Mutating a nanobody against a Streptomyces AraC family regulator

The target is an AraC family transcriptional regulator from Streptomyces, or possibly one domain of it: RAGRQVGLSDRQFAAVRELIDARLSEPLSLEDLASAAGLGVSQFARRFKARVGCPPHRYLVRVRVEQAARLLRAGSMPIAQVAAACGFSHQEHLSRVVRAHFGTTPAALRREG

The starting nanobody, numbered sequentially along its chain, is: QVKLQQSGGGLVQPGGSLRLSCAASESIFGNSVLGWYRQAPGNQRELVATITSAGSTAYADSVKGRFTISRDNAKNTVYLQMNNLEPGDTAVYYCNLVRILRTGEFAQYWGQGTQVTVSS

Structure prediction before any mutation:
């Protein structure tokens, strides 16, 4: 039906993803992500959700926790440093998100690797 | 290839202070996490403090309130200010840089280490 939300273009999404990958350990606001796509915040949020299926902030958390899982599986980096490297405020924050996303603990993910 | 050059350290009396420095050969601005580790004889290397590119810090419980990590991005340098030193702080201290290259990849670099000795 006419009037459905148009999603981000491939170029716009690639720019957003590049920003996320380049700045994963840093605070990233909705304004930062929208600017990478060349859009205002409201338009960005709508078009991001139309393309990706979830709000930008939920997507960012997903990218962060998946990267944290890879770091945990790959070696012995302290959990606090994994949290910092992936943009979590502290180790407990990372642990809560790992449990929510994977149903397990950072220690268990480390053992899988 | 990032090189980390440490300076500072030495012998100090209990209650004294030291400041460690670690200069990077390349910009530390951006997607990176800097930290200080220490290793006492017979022990595993332990994380002491971390600082993100945005300035967020975290500390081991044993040094909280006494140690302060900071960074100067313009000088590509990270510092560890150590106050009220105790004999248990005696160790070789290493600076560390983790650079996030892309999803699933990172690079880790270590400084050469510097001895800190707190004599009772």
């Amino acid at each position: 039906r006419a009037g459905r939300q148009v999603g981000l273009s491939d170029r716009q999404f690639a720019a957003v993803r590049e920003l996320i990958d380049a700045r994963l350990s840093e605070p990233l606001s909705l304004e930062d992500l929208a600017s990478a796509a060349g859009l205002g915040v409201s338009q960005f949020a709508r078009r991001f959700k139309a393309r990706v299926g979830c709000p930008p902030h939920r997507y960012l958390v997903r990218v962060r926790v998946e990267q944290a899982a890879r770091l945990l599986r790959a070696g012995s980096m302290p959990i606090a440093q994994v949290a910092a490297a992936c943009g979590f405020s502290h180790q407990e924050h990372l642990s809560r998100v790992v449990r929510a996303h994977f149903g397990t603990t950072p220690a268990a993910l480390r053992r899988e690797g | 290839q990032v090189k980390l050059q440490q300076s500072g350290g030495g012998l100090v009396q209990p209650g004294g202070s030291l400041r460690l420095s670690c200069a990077a050969s390349e910009s530390i601005f951006g997607n990176s996490v800097l930290g200080w580790y220490r290793q006492a004889p017979g022990n595993q290397r332990e994380l002491v403090a971390t600082i993100t590119s945005a300035g967020s810090t975290a500390y081991a419980d044993s040094v909280k309130g006494r140690f302060t990590i900071s960074r100067d991005n313009a000088k590509n340098t990270v510092y560890l200010q150590m106050n009220n030193l105790e004999p248990g702080d005696t160790a070789v201290y290493y600076c560390n840089l983790v650079r996030i290259l892309r999803t699933g990849e990172f690079a880790q670099y270590w400084g050469q280490g510097t001895q800190v000795t707190v004599s009772s």

All structures and binding effects described here are inferred by computation rather than observed in experiments.

1. The first mutant is N31I+I100W. In the binder's CDR1, Asn31 hydrogen-bonds to the backbone of target Asp21, Leu24 and Ser25, while Ile100 in CDR3 only grazes target Asp21 and Ala85. With both mutations in place, the target is predicted to be engaged worse than by the parent sequence. No reliable bound structure emerges. Isoleucine cannot make asparagine's side-chain hydrogen bonds, and tryptophan may be too bulky, but the two effects cannot be separated.

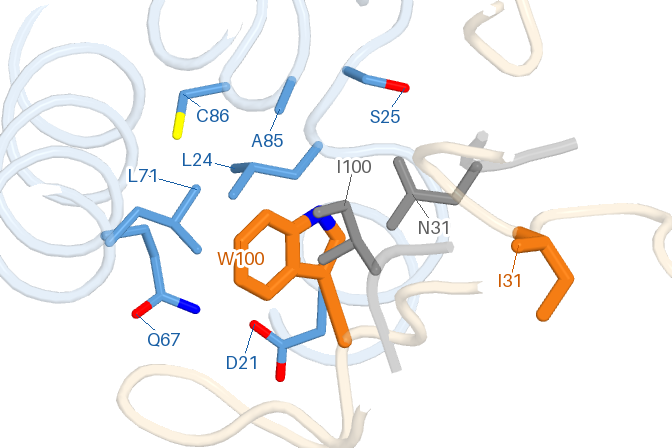
N31I+I100W is shown with old side chains in gray, new ones in orange, and target residues, including Asp21, Leu24, Ser25 and Ala85, in blue. Here and below, any dashes link polar atoms that lie close in one sampled model; some don't hold up in repeat predictions, and the text doesn't count them.

2. R102N replaces a CDR3 arginine that lightly touches target Gln67. Once it is made, the binder is expected to grip the target more loosely than the parent sequence does. The mutant cannot be placed with confidence, and so faint an original contact does not explain the loss.

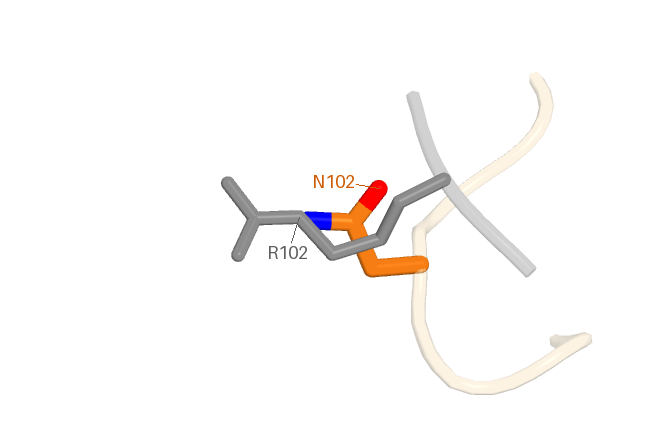
R102N is shown with no target residue near enough to draw.

3. V98Y+F106M changes two CDR3 residues: Val98 rests on target Met77, and Phe106 on target Leu71 and Met77. Predicted affinity decreases relative to the parent sequence. The new contacts are uncertain. Tyrosine may crowd this hydrophobic patch, or flexible methionine may cover it less well than a flat ring.

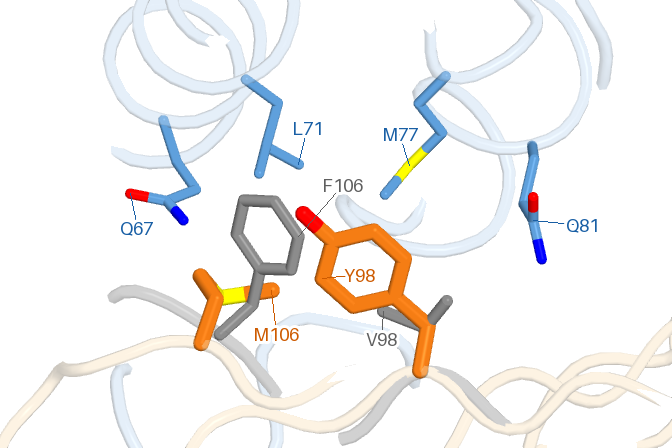
V98Y+F106M is overlaid on the parent's pose beside target Gln67, Leu71, Met77 and Gln81.

4. G30V+F106Y alters binder Gly30, which skims target Ser25 and Glu26, and adds a hydroxyl to the ring lying on target Leu71 and Met77. Introduce the pair and you get an improvement in predicted binding, so this becomes the parent sequence. Tyr106 keeps both hydrophobic contacts, and Val30 only brushes target Ala22 and Glu26. Such similar contacts do not reveal which mutation helps.

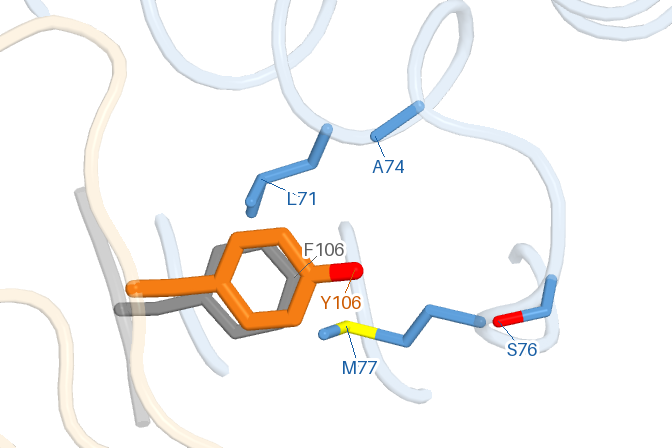
F106Y is shown with target Leu71, Ala74, Ser76 and Met77.

5. N31F replaces the binder asparagine that now hydrogen-bonds to the backbone of target Asp21, Ala22, Leu24 and Ser25. The computed outcome for binding is a large decline. No dependable pose is found. A target helix gives way to a loop here, and such places typically expose backbone groups that an amide can satisfy but a phenyl ring cannot.

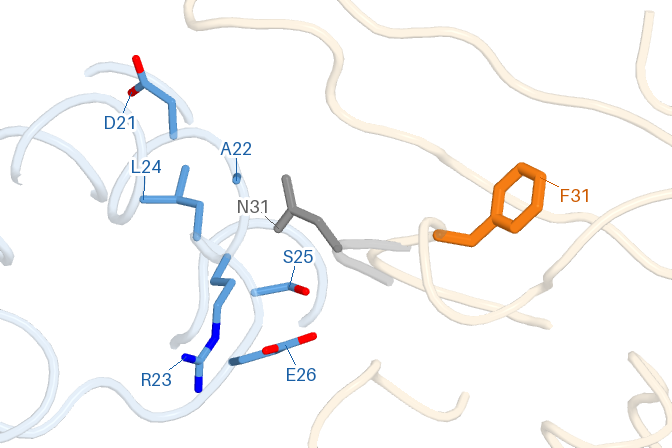
N31F is overlaid on the parent's pose beside target residues Asp21 through Glu26.

6. T50N changes a CDR2 threonine that scarcely reaches target Gln81. By prediction, this mutant should bind more avidly than the parent sequence, and it is carried forward. Asn50 forms a hydrogen bond to target Gln81. Its amide extends farther than threonine's hydroxyl, which probably closes the gap with little added bulk.

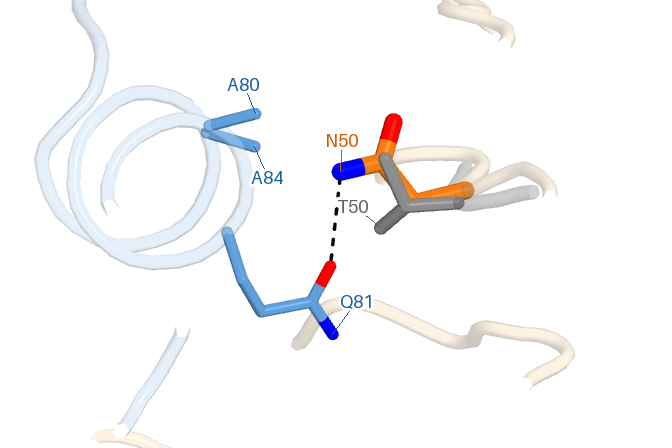
T50N is shown with target Ala80, Gln81 and Ala84.

7. V30S+S56R changes binder Val30, in marginal contact with target Ala22 and Glu26, and binder Ser56, which has no lasting target contact. With these in place, the target is modelled as better engaged than by the parent sequence, and both are kept. Ser30 barely meets target Glu26, while Arg56 reaches from CDR2 to lie against target Ser89. The long side chain may widen the interface, though a polar residue at position 30 could also contribute.

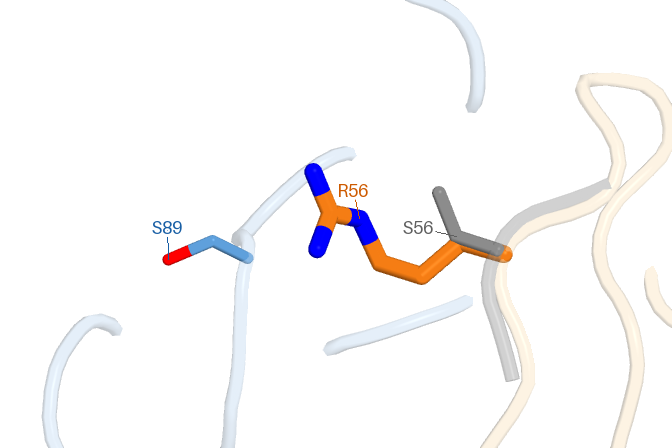
S56R is shown with target Ser89.

8. N50T+A54M changes binder Asn50, bonded to target Gln81, and binder Ala54, which sits against target Pro27. Once both are made, the predicted grip is far looser than that of the parent sequence. Thr50 loses the hydrogen bond, and Met54 lies on target Glu26 instead of Pro27. Binder Thr52 and Ser53 also lose packing, suggesting that CDR2 as a whole fits less well.

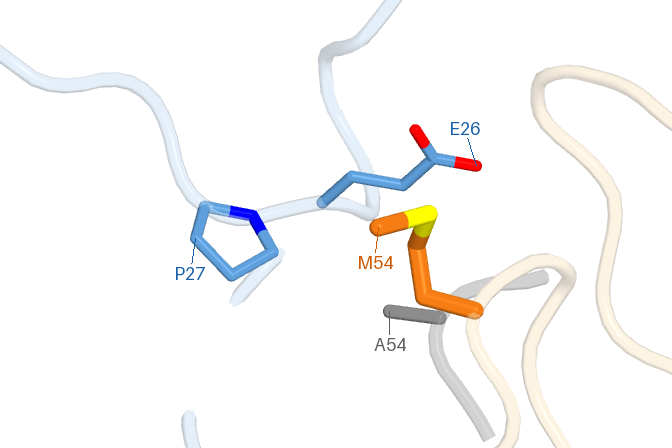
A54M is shown with target Glu26 and Pro27.

9. In T52D+G104T, the binder's old threonine rests on target Ala84, and its glycine makes a backbone hydrogen bond to target Gln67. Computed affinity falls steeply from that of the parent sequence. Asp52 hardly touches target Ala84, Thr104 meets target Arg70 instead of Gln67, and binder Asn31 loses some contacts. A charge beside a nonpolar surface could be costly, as could losing glycine's backbone freedom.

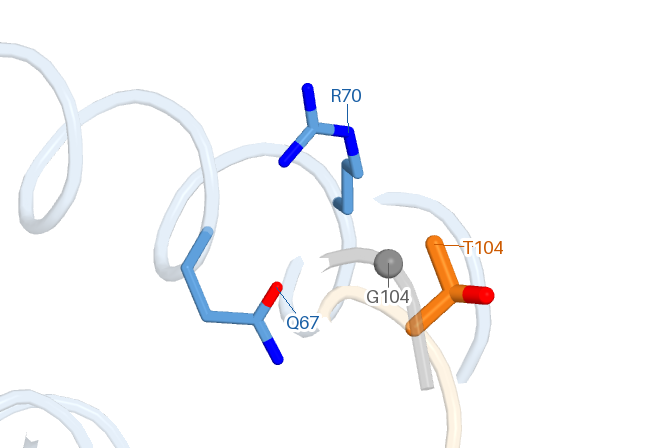
G104T is shown with target Gln67 and Arg70.

10. A58I+I100S changes binder Ala58, which makes no steady target contact, and binder Ile100, now nestled against target Leu24 and Ala85. Introduce them and you get a large decline in predicted binding. The bound arrangement is unresolved. Serine would probably leave that hydrophobic spot uncovered, but added bulk at position 58 might equally be responsible.

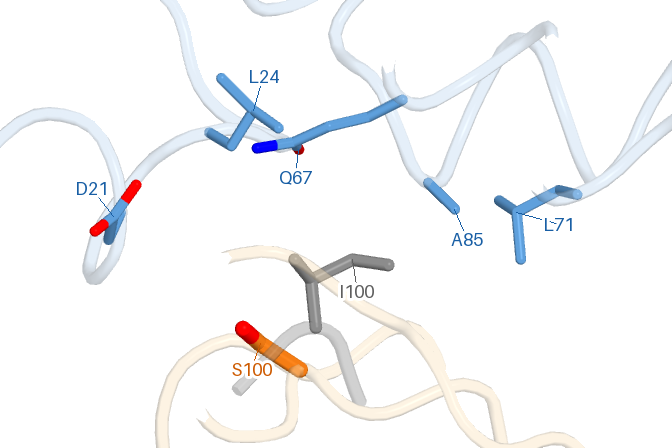
I100S is shown with target Asp21, Leu24, Gln67, Leu71 and Ala85.

11. N50T+E105D replaces the binder asparagine bonded to target Gln81 and shortens a CDR3 glutamate that grazes target Gln67. The modelled outcome for binding is a decline. Thr50 and Asp105 only brush those respective partners. Binder Thr103 loses its hydrogen bonds to target Arg17 and Asp21, while binder Tyr37 gains one to target Gln81. Given mutant 6, losing the Asn50 amide is a likely cause.

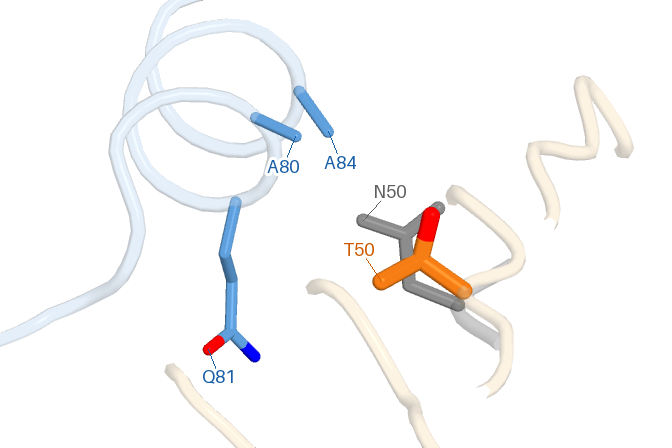
N50T is shown with target Ala80, Gln81 and Ala84.

12. A54M+A58I enlarges two CDR2 alanines, the first touching target Pro27 and the second lacking a stable partner. This mutant is expected to bind far less avidly than the parent sequence. Met54 contacts target Arg23 and Glu26, and Ile58 contacts target Ala84, but binder Asn31 loses its bonds to the backbone of target Ala22 and Ser25. The extra bulk may buy new contacts by displacing more valuable ones.

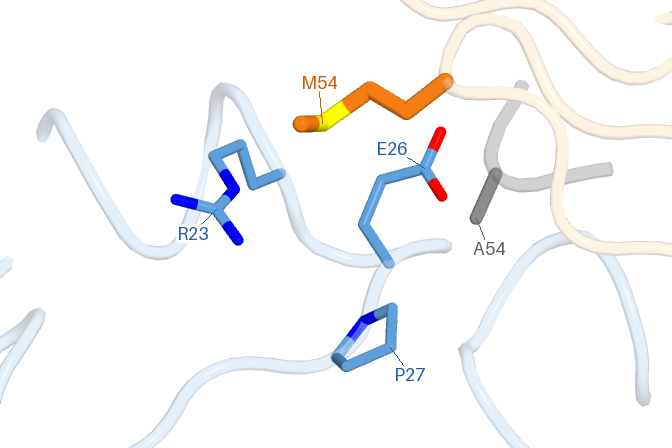
A54M is shown with target Arg23, Glu26 and Pro27.

13. A58I now comes alone, at the binder alanine with no persistent target contact. With it in place, predicted engagement is far worse than for the parent sequence. No convincing pose results, though a branched side chain may keep CDR2 from settling. This mutation could by itself account for mutants 10 and 12, so they say little about I100S or A54M.

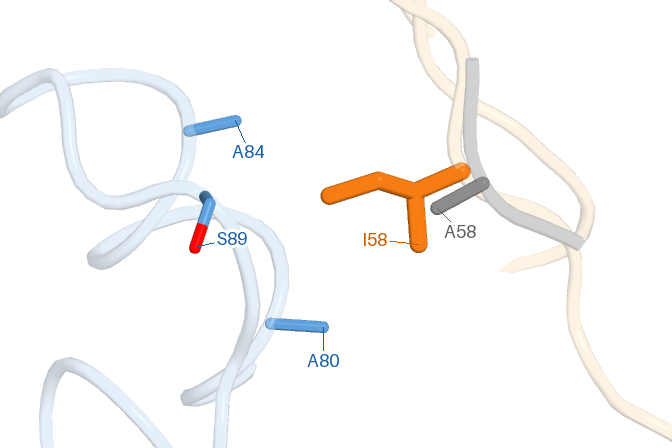
A58I is shown with target Ala80, Ala84 and Ser89.

14. I100Y+E105D changes the binder isoleucine on target Leu24 and Ala85, along with the glutamate near target Gln67. Once both are made, the binder is predicted to hold the target much more loosely than the parent sequence does. Tyr100 keeps target Leu24 but trades Ala85 for Gln67. Binder Asp105 has no steady contact, and Thr103 loses its hydrogen bonds. The ring may be too large for the space isoleucine fills.

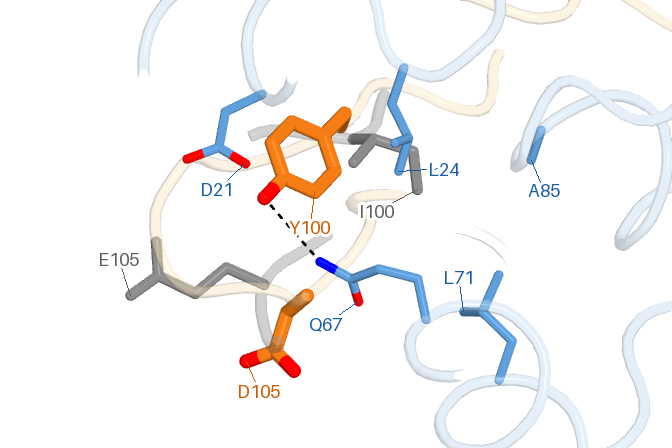
I100Y+E105D is shown with target Asp21, Leu24, Gln67, Leu71 and Ala85.

15. T52N+T103S replaces two binder threonines, the first against target Ala84 and the second hydrogen-bonded to target Arg17 and Asp21. Modelled affinity decreases relative to the parent sequence. Asn52 bonds to the backbone of target Ser25, and Ser103 merely skims target Gln67 and Arg70. Both lose the original contacts, perhaps because threonine's methyl group aids packing and helps orient its hydroxyl.

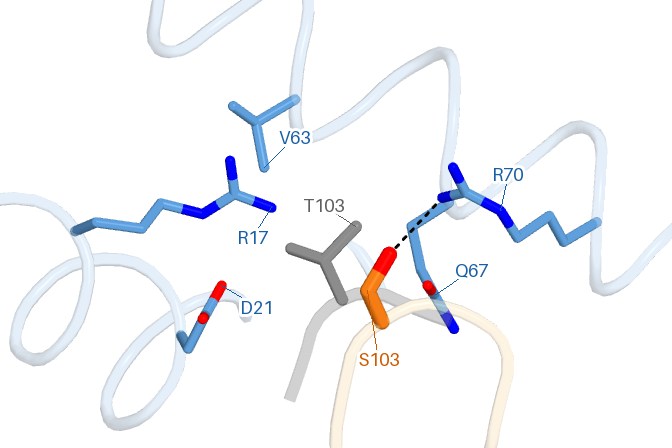
T103S is shown with target Arg17, Asp21, Val63, Gln67 and Arg70.

16. V33Y+N50Y changes binder Val33, which covers target Ala84 and Ala85, and binder Asn50, the partner of target Gln81. Introduce the two tyrosines and you get a large drop in computed binding. No trustworthy complex is obtained. These target residues lie on one helix, whose small alanines probably allow an approach too close to accommodate both rings.

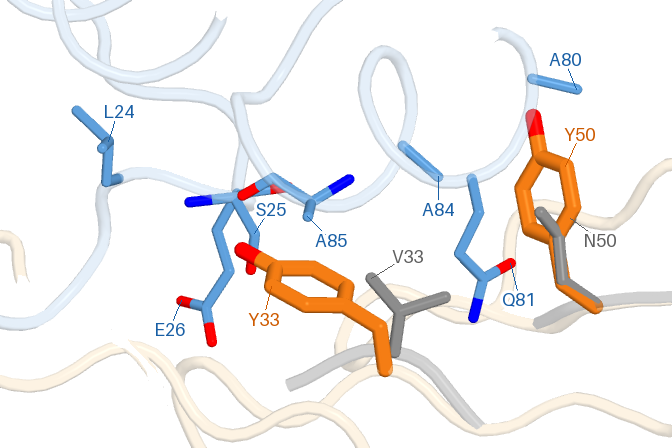
V33Y+N50Y is overlaid on the parent's pose, with target residues including Leu24, Gln81, Ala84 and Ala85.

17. S53G+Y106S changes binder Ser53, hydrogen-bonded to target Glu26, and binder Tyr106, which lies on target Leu71 and Met77. The predicted outcome for binding is a decline. Gly53 still bonds to target Glu26 through its backbone, and binder Thr52 and Ala54 add bonds there. However, Ser106 hardly reaches the hydrophobic patch, and binder Asn31 loses contacts. Removing the ring is a plausible cause, although it is not tested alone.

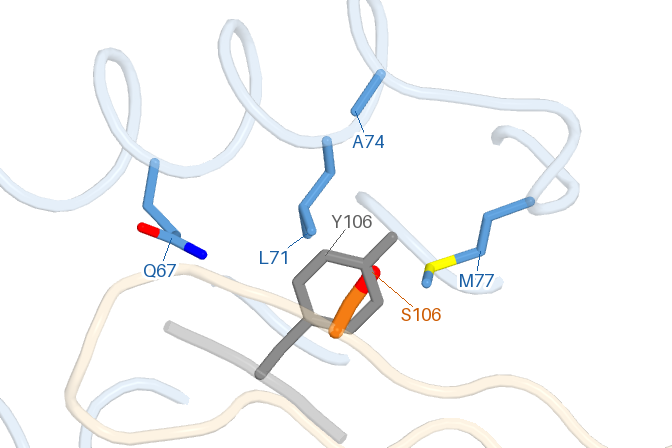
Y106S is shown with target Gln67, Leu71, Ala74 and Met77.

18. E105D alone shortens the binder glutamate that grazes target Gln67. The mutant is expected to bind about as avidly as the parent sequence, which is retained. Asp105 keeps the faint contact. Binder Thr103 loses its hydrogen bonds and Asn31 loses one, perhaps offset by Ile100 reaching target Leu71 and Arg102 forming a salt bridge with target Glu18. This points to N50T and I100Y as the likelier liabilities in mutants 11 and 14.

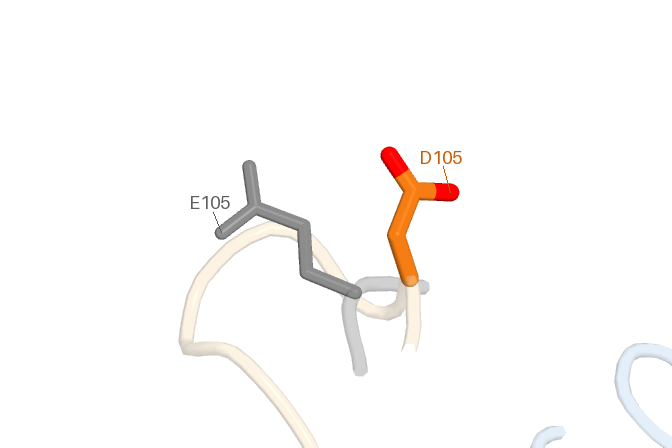
E105D is shown with no target residue near enough to draw.

The best design is mutant 7, which carries G30S+T50N+S56R+F106Y relative to the start. It is predicted to bind far better than the starting nanobody, with moderate confidence in the modelled interface. Its sequence is: QVKLQQSGGGLVQPGGSLRLSCAASESIFSNSVLGWYRQAPGNQRELVANITSAGRTAYADSVKGRFTISRDNAKNTVYLQMNNLEPGDTAVYYCNLVRILRTGEYAQYWGQGTQVTVSS

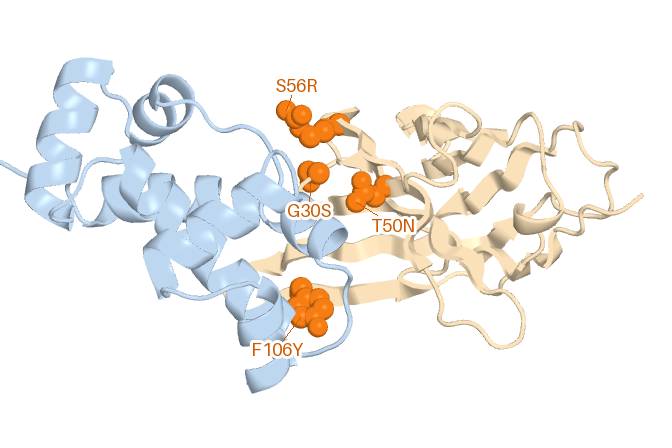
The final complex is shown with the target in pale blue, the binder in pale orange, and side chains that differ from the start as orange spheres.

Against this target, the predictions favor compact amides at two binder positions: Asn31 for the backbone around target Asp21 to Ser25, and Asn50 for target Gln81. Paired mutations suggest, less firmly, an aromatic ring at binder position 106 over target Leu71 and Met77, and a medium-sized aliphatic residue at 100 against target Leu24 and Ala85. The best model also has Val33 and Thr52 on target Ala84, Gly104 bonded to target Gln67, and Arg56 reaching target Ser89. Binder position 105 accepts either acidic residue.

The predictions disfavor hydrophobic replacements for binder Asn31, isoleucine at 58 and asparagine at 102. Bulkier residues at 33, 54, 98 and 100, and tyrosine at 50, also merit caution, although each appears only alongside another mutation. Overall, the models favor well-placed hydrogen bonds and a close fit over added bulk.